The target is a metallopeptidase domain-containing protein from Okeania, and the sequence used here may be just one domain of it.

Target sequence: MFALLAIKNIFHPLFTLPSFVIMYDILTGLALSPNATYGYDNSITPQLQALFNNTFNYIENRTYLDFQQVDYNTAEIKISIDSNTPYLGYAYFPGDRPINSDIFLSDELLYVENQYLQQYVISHEVVHAIGLNHTVRQDSVVSEVIDLNSLNLFPTAFDLWAIETNYLISQF

Starting nanobody (VHH) sequence: QLQLVESGGGLVQAGGSLRLSCTASGSTRGMGWFRQGPGKEREFVAVINLKFGFTYYVDSVKGRFTISRDNAKNTLYLQMNSLKSEDTAVYYCAAISESNPDKAYWGKGTRVTVSS

Folding the sequences together gives this model.
Amino acid sequence: MFALLAIKNIFHPLFTLPSFVIMYDILTGLALSPNATYGYDNSITPQLQALFNNTFNYIENRTYLDFQQVDYNTAEIKISIDSNTPYLGYAYFPGDRPINSDIFLSDELLYVENQYLQQYVISHEVVHAIGLNHTVRQDSVVSEVIDLNSLNLFPTAFDLWAIETNYLISQF
Amino acid sequence: QLQLVESGGGLVQAGGSLRLSCTASGSTRGMGWFRQGPGKEREFVAVINLKFGFTYYVDSVKGRFTISRDNAKNTLYLQMNSLKSEDTAVYYCAAISESNPDKAYWGKGTRVTVSS
């Protein structure tokens, strides 16, 4: 089907993480504060919002993060549609600036009939927005290798470990 | 307030071994070792996630260093084998509190000097 799913994370323009955190596989050392906020613009349908809420609930029940939905314009994680992207979704890593951790979905994702693929893309981008890079491990929602017959719909045990560890690193 | 007390640093010849210890005064969500070498930025060495039991190491220490935890003693260890001059640094124990996860706590550090 879509073995060509291109899901991209974008580094901060300075090319560098804090120097003590570079060279980690999945860990960036850039992390959200425990009380993170998110918000949807008008382009995000109730169906897509429900899939995001599934991922946010899953993570907050299993990690240090506690998510609160707020108005899009004040949110730390701003979620919107990008009609001009070749990707099904992409996200920015957290940073010191208010524009980081934004998530963009392709409008093509709205037409994907496979809800499992929709949930996977959303979990993948949320985990990037939290500060996790791609990994070569297959037991991750941000794996570089995508098997459409065996999608991880939610962060795996490895991803949850990485979220917690990334935060630990970011505080140092 | 979580308190972390490191010990085990010292002077060692290249190729030698040291074991660092860090005792935490309370429950932690995760613990790790960081180091700062002369003229360098502080860098990650190893972490252990206490909830999931996974460990992670910076590439330069893989196969030489082992992080471990004695849960009964609430003590974190870093076994450092095959030490090299570039391992010379102040080593810091760090932890995220279980009860207040938006705060990170640091030990005062223990110095490791590797001589040739």

The site is largely helical. It offers the target's hydrophobic F158, W161, L168, I169 and F172 around an acidic E164, with loop residues such as L27 and Y64 alongside. Numbering is sequential along each chain and follows no antibody scheme. All structures and outcomes here are model predictions, so experiments might show something different. Each step mutates the current lead, the best design so far.

## Step 1: N49G

With N49G, predicted binding comes out stronger than for the starting design, and the mutation is kept. The binder's N49 rests against the target's W161, whereas glycine makes no lasting contact. The contacts alone do not explain the gain, though removing the side chain may relieve crowding beside the tryptophan.

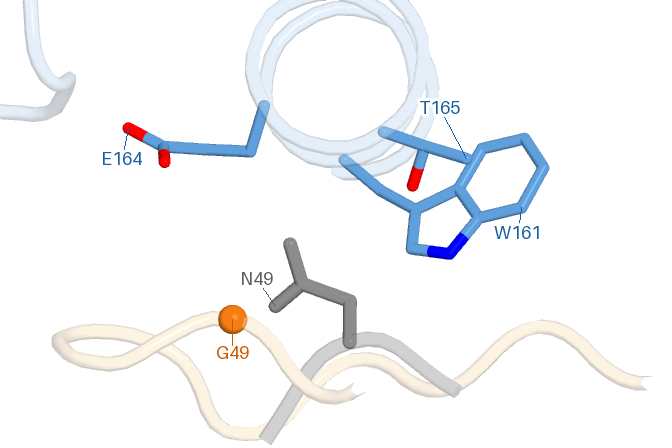
N49G near the target's W161, E164 and T165, with the old side chain gray, the new residue orange and target residues blue. Each close-up shows one of several predicted models, with close polar atoms joined by dashes; a bond that most other predictions lack is treated as absent in the text.

## Step 2: G30I and F52D

For the G30I and F52D variant, the computed strength of binding grows, making it the current lead. G30 only grazes the target's L168, but isoleucine lies against W161, E164 and T165, plausibly burying more surface. Position 52 trades the target's R62 and L160 for W161. The binder also shifts, and among other changes its Y56 gains a hydrogen bond to the target's D25. This step alone cannot credit either mutation.

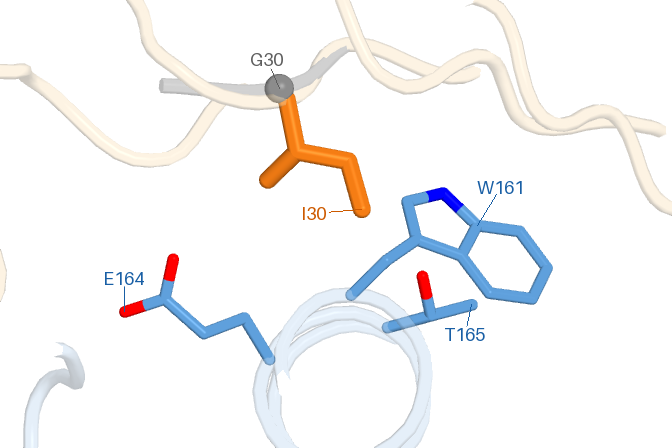
G30I near the target's W161, E164 and T165, with the old binder overlaid on the new pose.

## Step 3: F54I

The F54I variant's predicted engagement with the target fades sharply. The binder's F54 nestles against the target's F158 and W161, and with isoleucine the binder cannot be placed reliably. A branched aliphatic group probably cannot replace a flat ring among these aromatics.

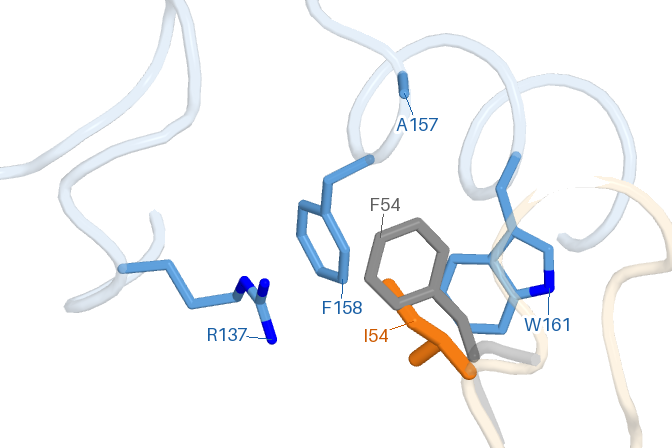
F54I overlaid on the earlier pose, near the target's A157, F158 and W161.

## Step 4: D52L and F54K

With D52L and F54K, modelled binding comes out far weaker than for the current lead. Both original residues touch the target's W161, and no dependable complex emerges without them. Putting a charge in place of the ring is a plausible cause, but the two effects are entangled.

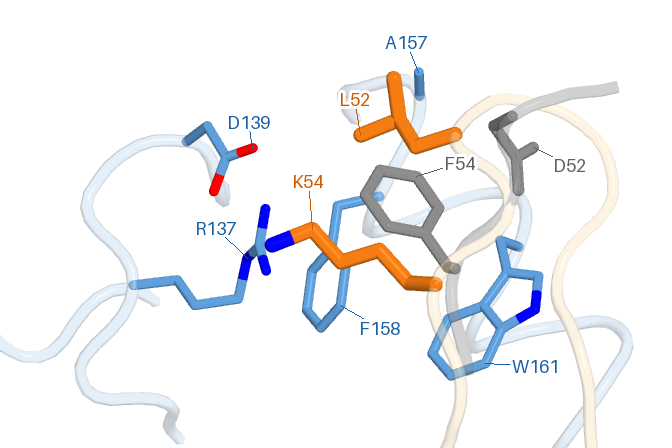
D52L and F54K overlaid on the earlier pose, near the target's R137, F158 and W161.

## Step 5: D52K

For the D52K variant, the predicted strength of binding shrinks. Aspartate touches the target's W161, while lysine finds no stable partner. The target's R62 lies nearby, so a positive charge may be unwelcome here.

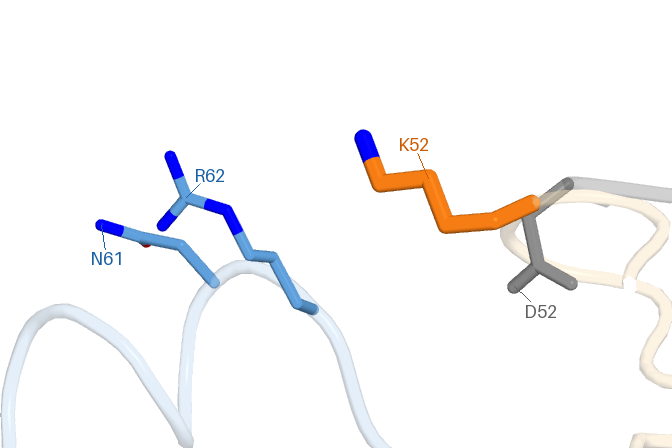
D52K near the target's N61 and R62, with the old binder overlaid on the new pose.

## Step 6: I30T

The I30T variant's engagement with the target is expected to fade. Threonine loses isoleucine's contact with the target's W161 and only brushes E164, T165 and L168. Both side chains are branched, which suggests that size and hydrophobicity are what count.

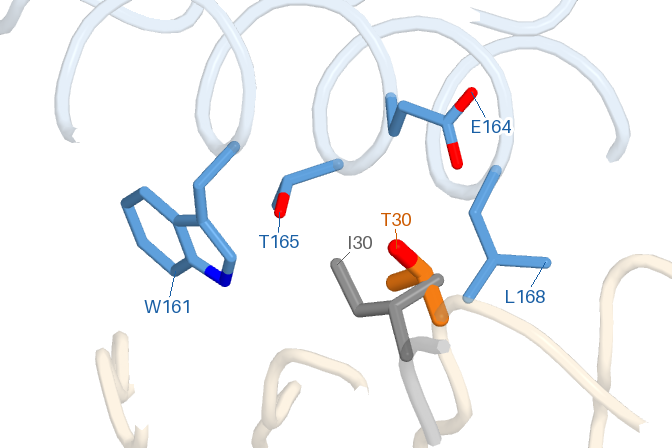
I30T near the target's W161, E164, T165 and L168.

## Step 7: P101I

With P101I, computed binding comes out weaker than for the current lead. Either residue sits against the target's Y64, so the contacts leave the loss unexplained. Proline's restricted backbone may help shape this binder loop.

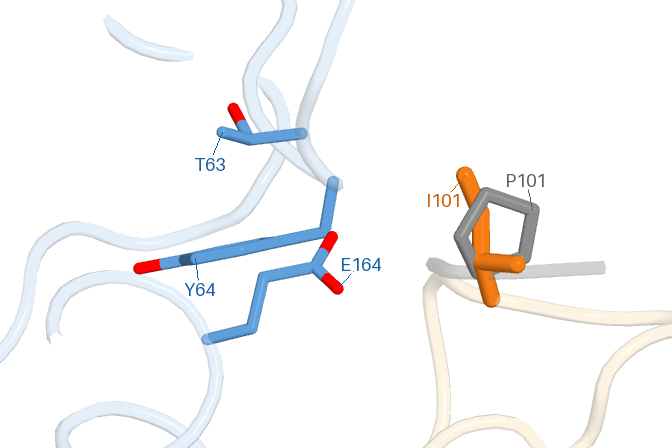
P101I near the target's T63, Y64 and E164.

## Step 8: F54M

For the F54M variant, the modelled strength of binding shrinks greatly. Methionine meets the target's A157 instead of F158 and W161. The binder's R29 also loses its salt bridge to the target's E164, and its I30 parts from W161 and T165. Hydrophobicity alone seems insufficient at position 54.

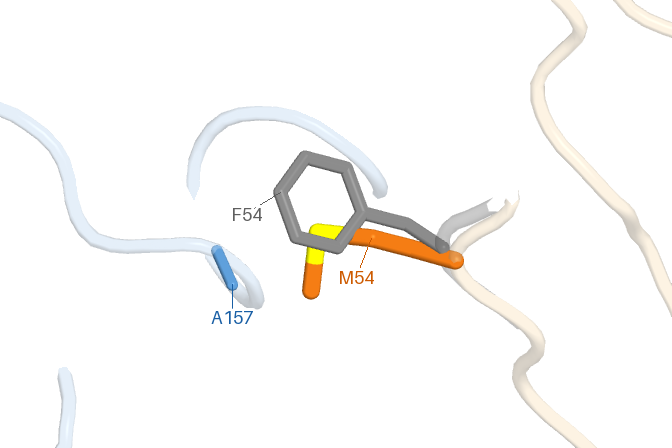
F54M near the target's A157, with the old binder overlaid on the new pose.

## Step 9: I96V

The I96V variant's predicted engagement with the target fades. Isoleucine presses on the target's E164 and L168, but valine, one carbon smaller, scarcely reaches L168. The binder shifts, and its Y56 loses the hydrogen bond to the target's D25. The extra reach may help seat the binder.

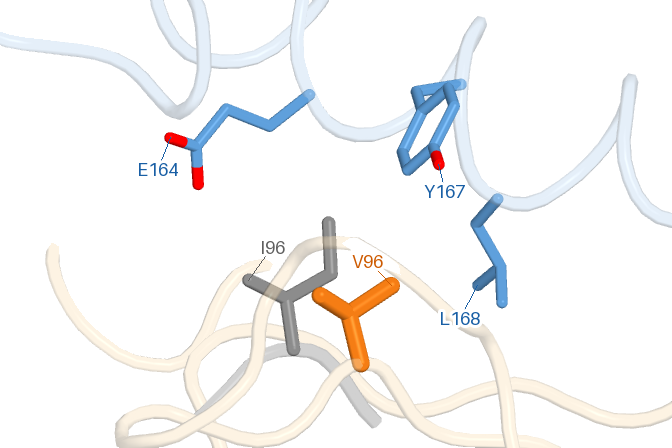
I96V near the target's E164, Y167 and L168.

## Step 10: V47Y and G49F

With V47Y and G49F, predicted binding comes out far weaker than for the current lead. V47 rests on the target's T165 and G49 skims W161, whereas the variant has no reliable placement. Two added rings may overfill this space, though either could be responsible.

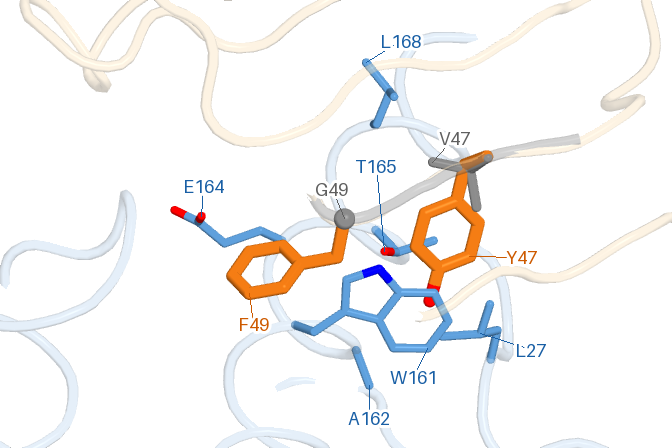
V47Y and G49F overlaid on the earlier pose, near the target's L27, W161 and T165.

## Step 11: R29N and I96W

For the R29N and I96W variant, the computed strength of binding shrinks steeply. In the current lead, R29 pairs with the target's E164 and I96 touches E164 and L168. The variant gives no trustworthy complex, perhaps through lost charge, added bulk or both.

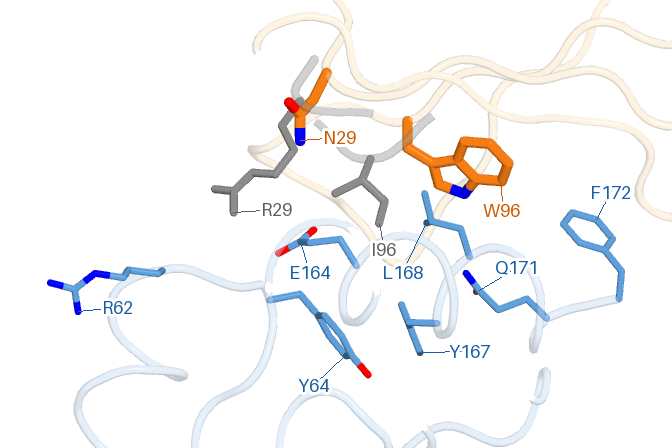
R29N and I96W near the target's Y64, E164, Y167 and L168.

## Step 12: I30A and D52F

With I30A and D52F together, modelled engagement with the target fades severely. Both original residues contact the target's W161, and the variant's position is uncertain. Alanine may be too short to replace isoleucine, but its effect is not isolated.

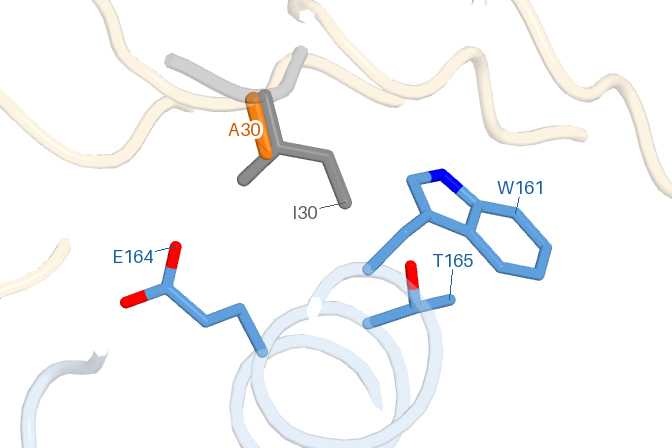
I30A overlaid on the earlier pose, near the target's W161, E164 and T165.

## Step 13: D52F and A95I

With D52F and A95I, predicted binding comes out weaker than for the current lead. Position 52 moves from the target's W161 to A157, while position 95 hardly meets L168 before or after. The cost could come from either mutation.

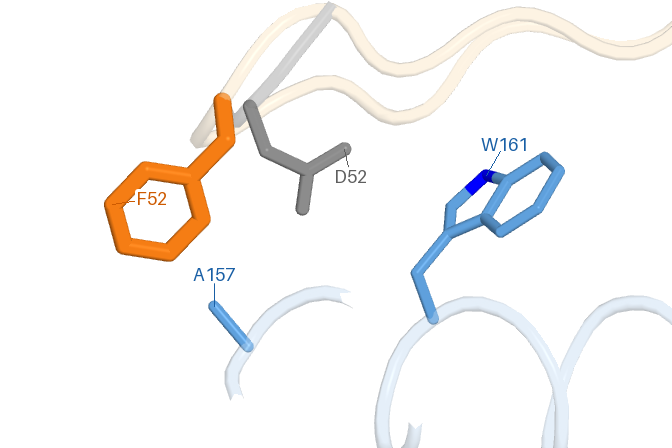
D52F near the target's A157 and W161.

## Step 14: R29N

For the R29N variant, the expected strength of binding shrinks. Arginine forms a salt bridge with the target's E164, which the shorter, neutral asparagine only just reaches. The loss is milder than in step 11, suggesting that I96W adds harm there.

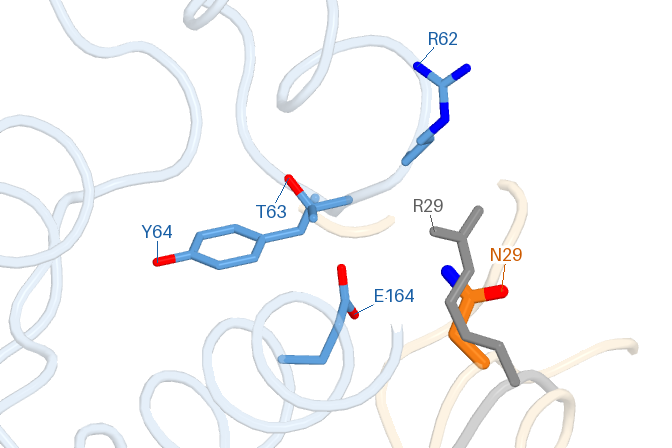
R29N near the target's R62, T63, Y64 and E164.

## Step 15: A95Y

The A95Y variant's computed engagement with the target fades. Neither residue does more than graze the target's L168, but the binder's I30 loses contact with W161 and its I96 with E164. The added bulk may act indirectly by disturbing neighbouring side chains.

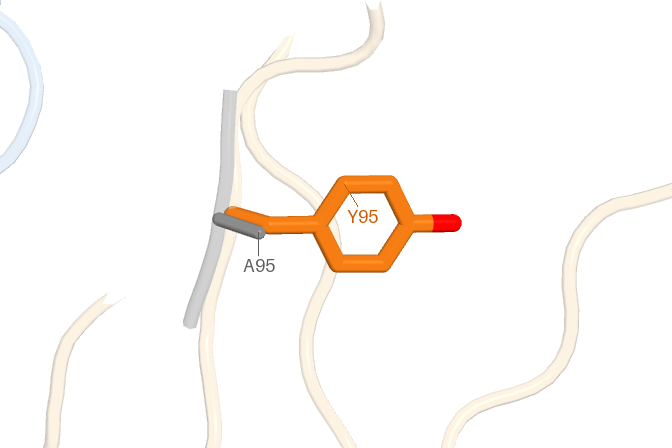
A95Y, with no target residue close enough to be drawn.

## Step 16: F54G

With F54G, modelled binding comes out far weaker than for the current lead. Glycine has no side chain to offer the target's F158 and W161, and no convincing complex results. This again points to a need for the ring.

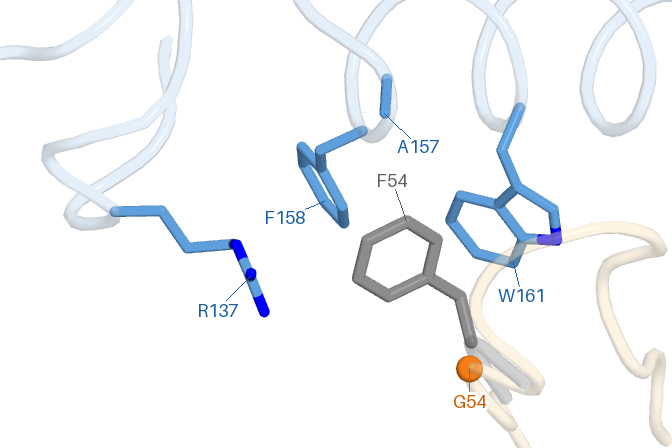
F54G overlaid on the earlier pose, near the target's A157, F158 and W161.

## Step 17: A104P

For the A104P variant, the predicted strength of binding grows, and it becomes the current lead. Alanine only brushes the target's L168 and Q171, whereas proline fits against both and against Y167. Its ring probably fills spare room and may also stiffen the binder's loop.

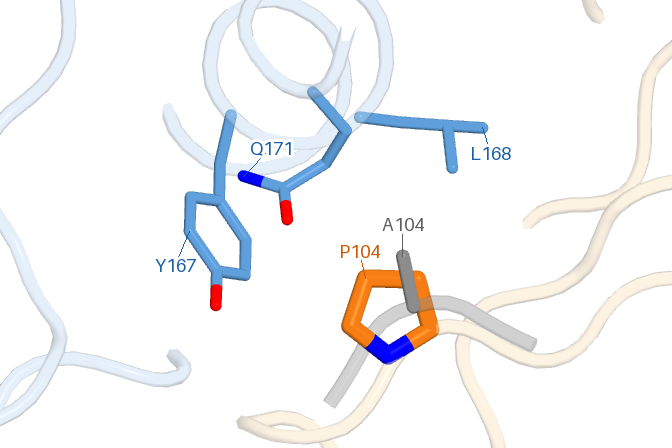
A104P near the target's Y167, L168 and Q171.

## Step 18: I30G

The I30G variant's engagement with the target is predicted to fade sharply. Glycine gives up the contacts with the target's W161, E164 and T165, and the binder's A94 and P104 come away from L168. This reversal isolates the value of I30, which step 2 could not do.

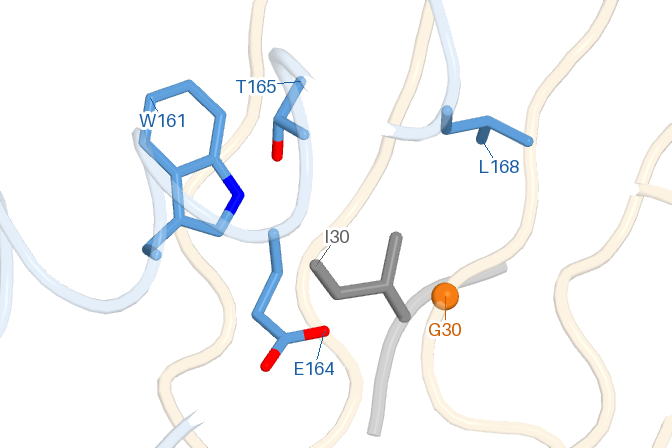
I30G near the target's W161, E164, T165 and L168.

## What the target wants

The best design comes from step 17. It carries G30I, N49G, F52D and A104P, and its predicted binding is far better than that of the starting nanobody.

Final sequence: QLQLVESGGGLVQAGGSLRLSCTASGSTRIMGWFRQGPGKEREFVAVIGLKDGFTYYVDSVKGRFTISRDNAKNTLYLQMNSLKSEDTAVYYCAAISESNPDKPYWGKGTRVTVSS

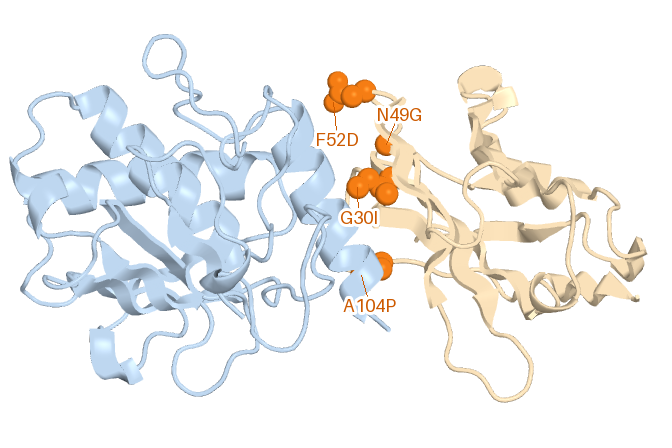
The final complex, with the target pale blue, the binder pale orange and side chains that differ from the start as orange spheres.

The predictions favor close hydrophobic packing along the target's helical surface. Around the target's W161, they favor an aromatic F54 and a sizeable aliphatic I30 on the binder, with glycine at position 49. Around the target's L168, they favor the reach of I96 and the compact ring of P104. The binder's F34, F44, Y56 and W106 also line the interface, though no step tests them.

At the edges, the predictions favor a positive R29 opposite the target's E164, aspartate over lysine at binder position 52, and proline over isoleucine at 101. They argue against removing the ring at 54, shortening 30 or 96, and adding bulk at 95 or at 47 and 49 together.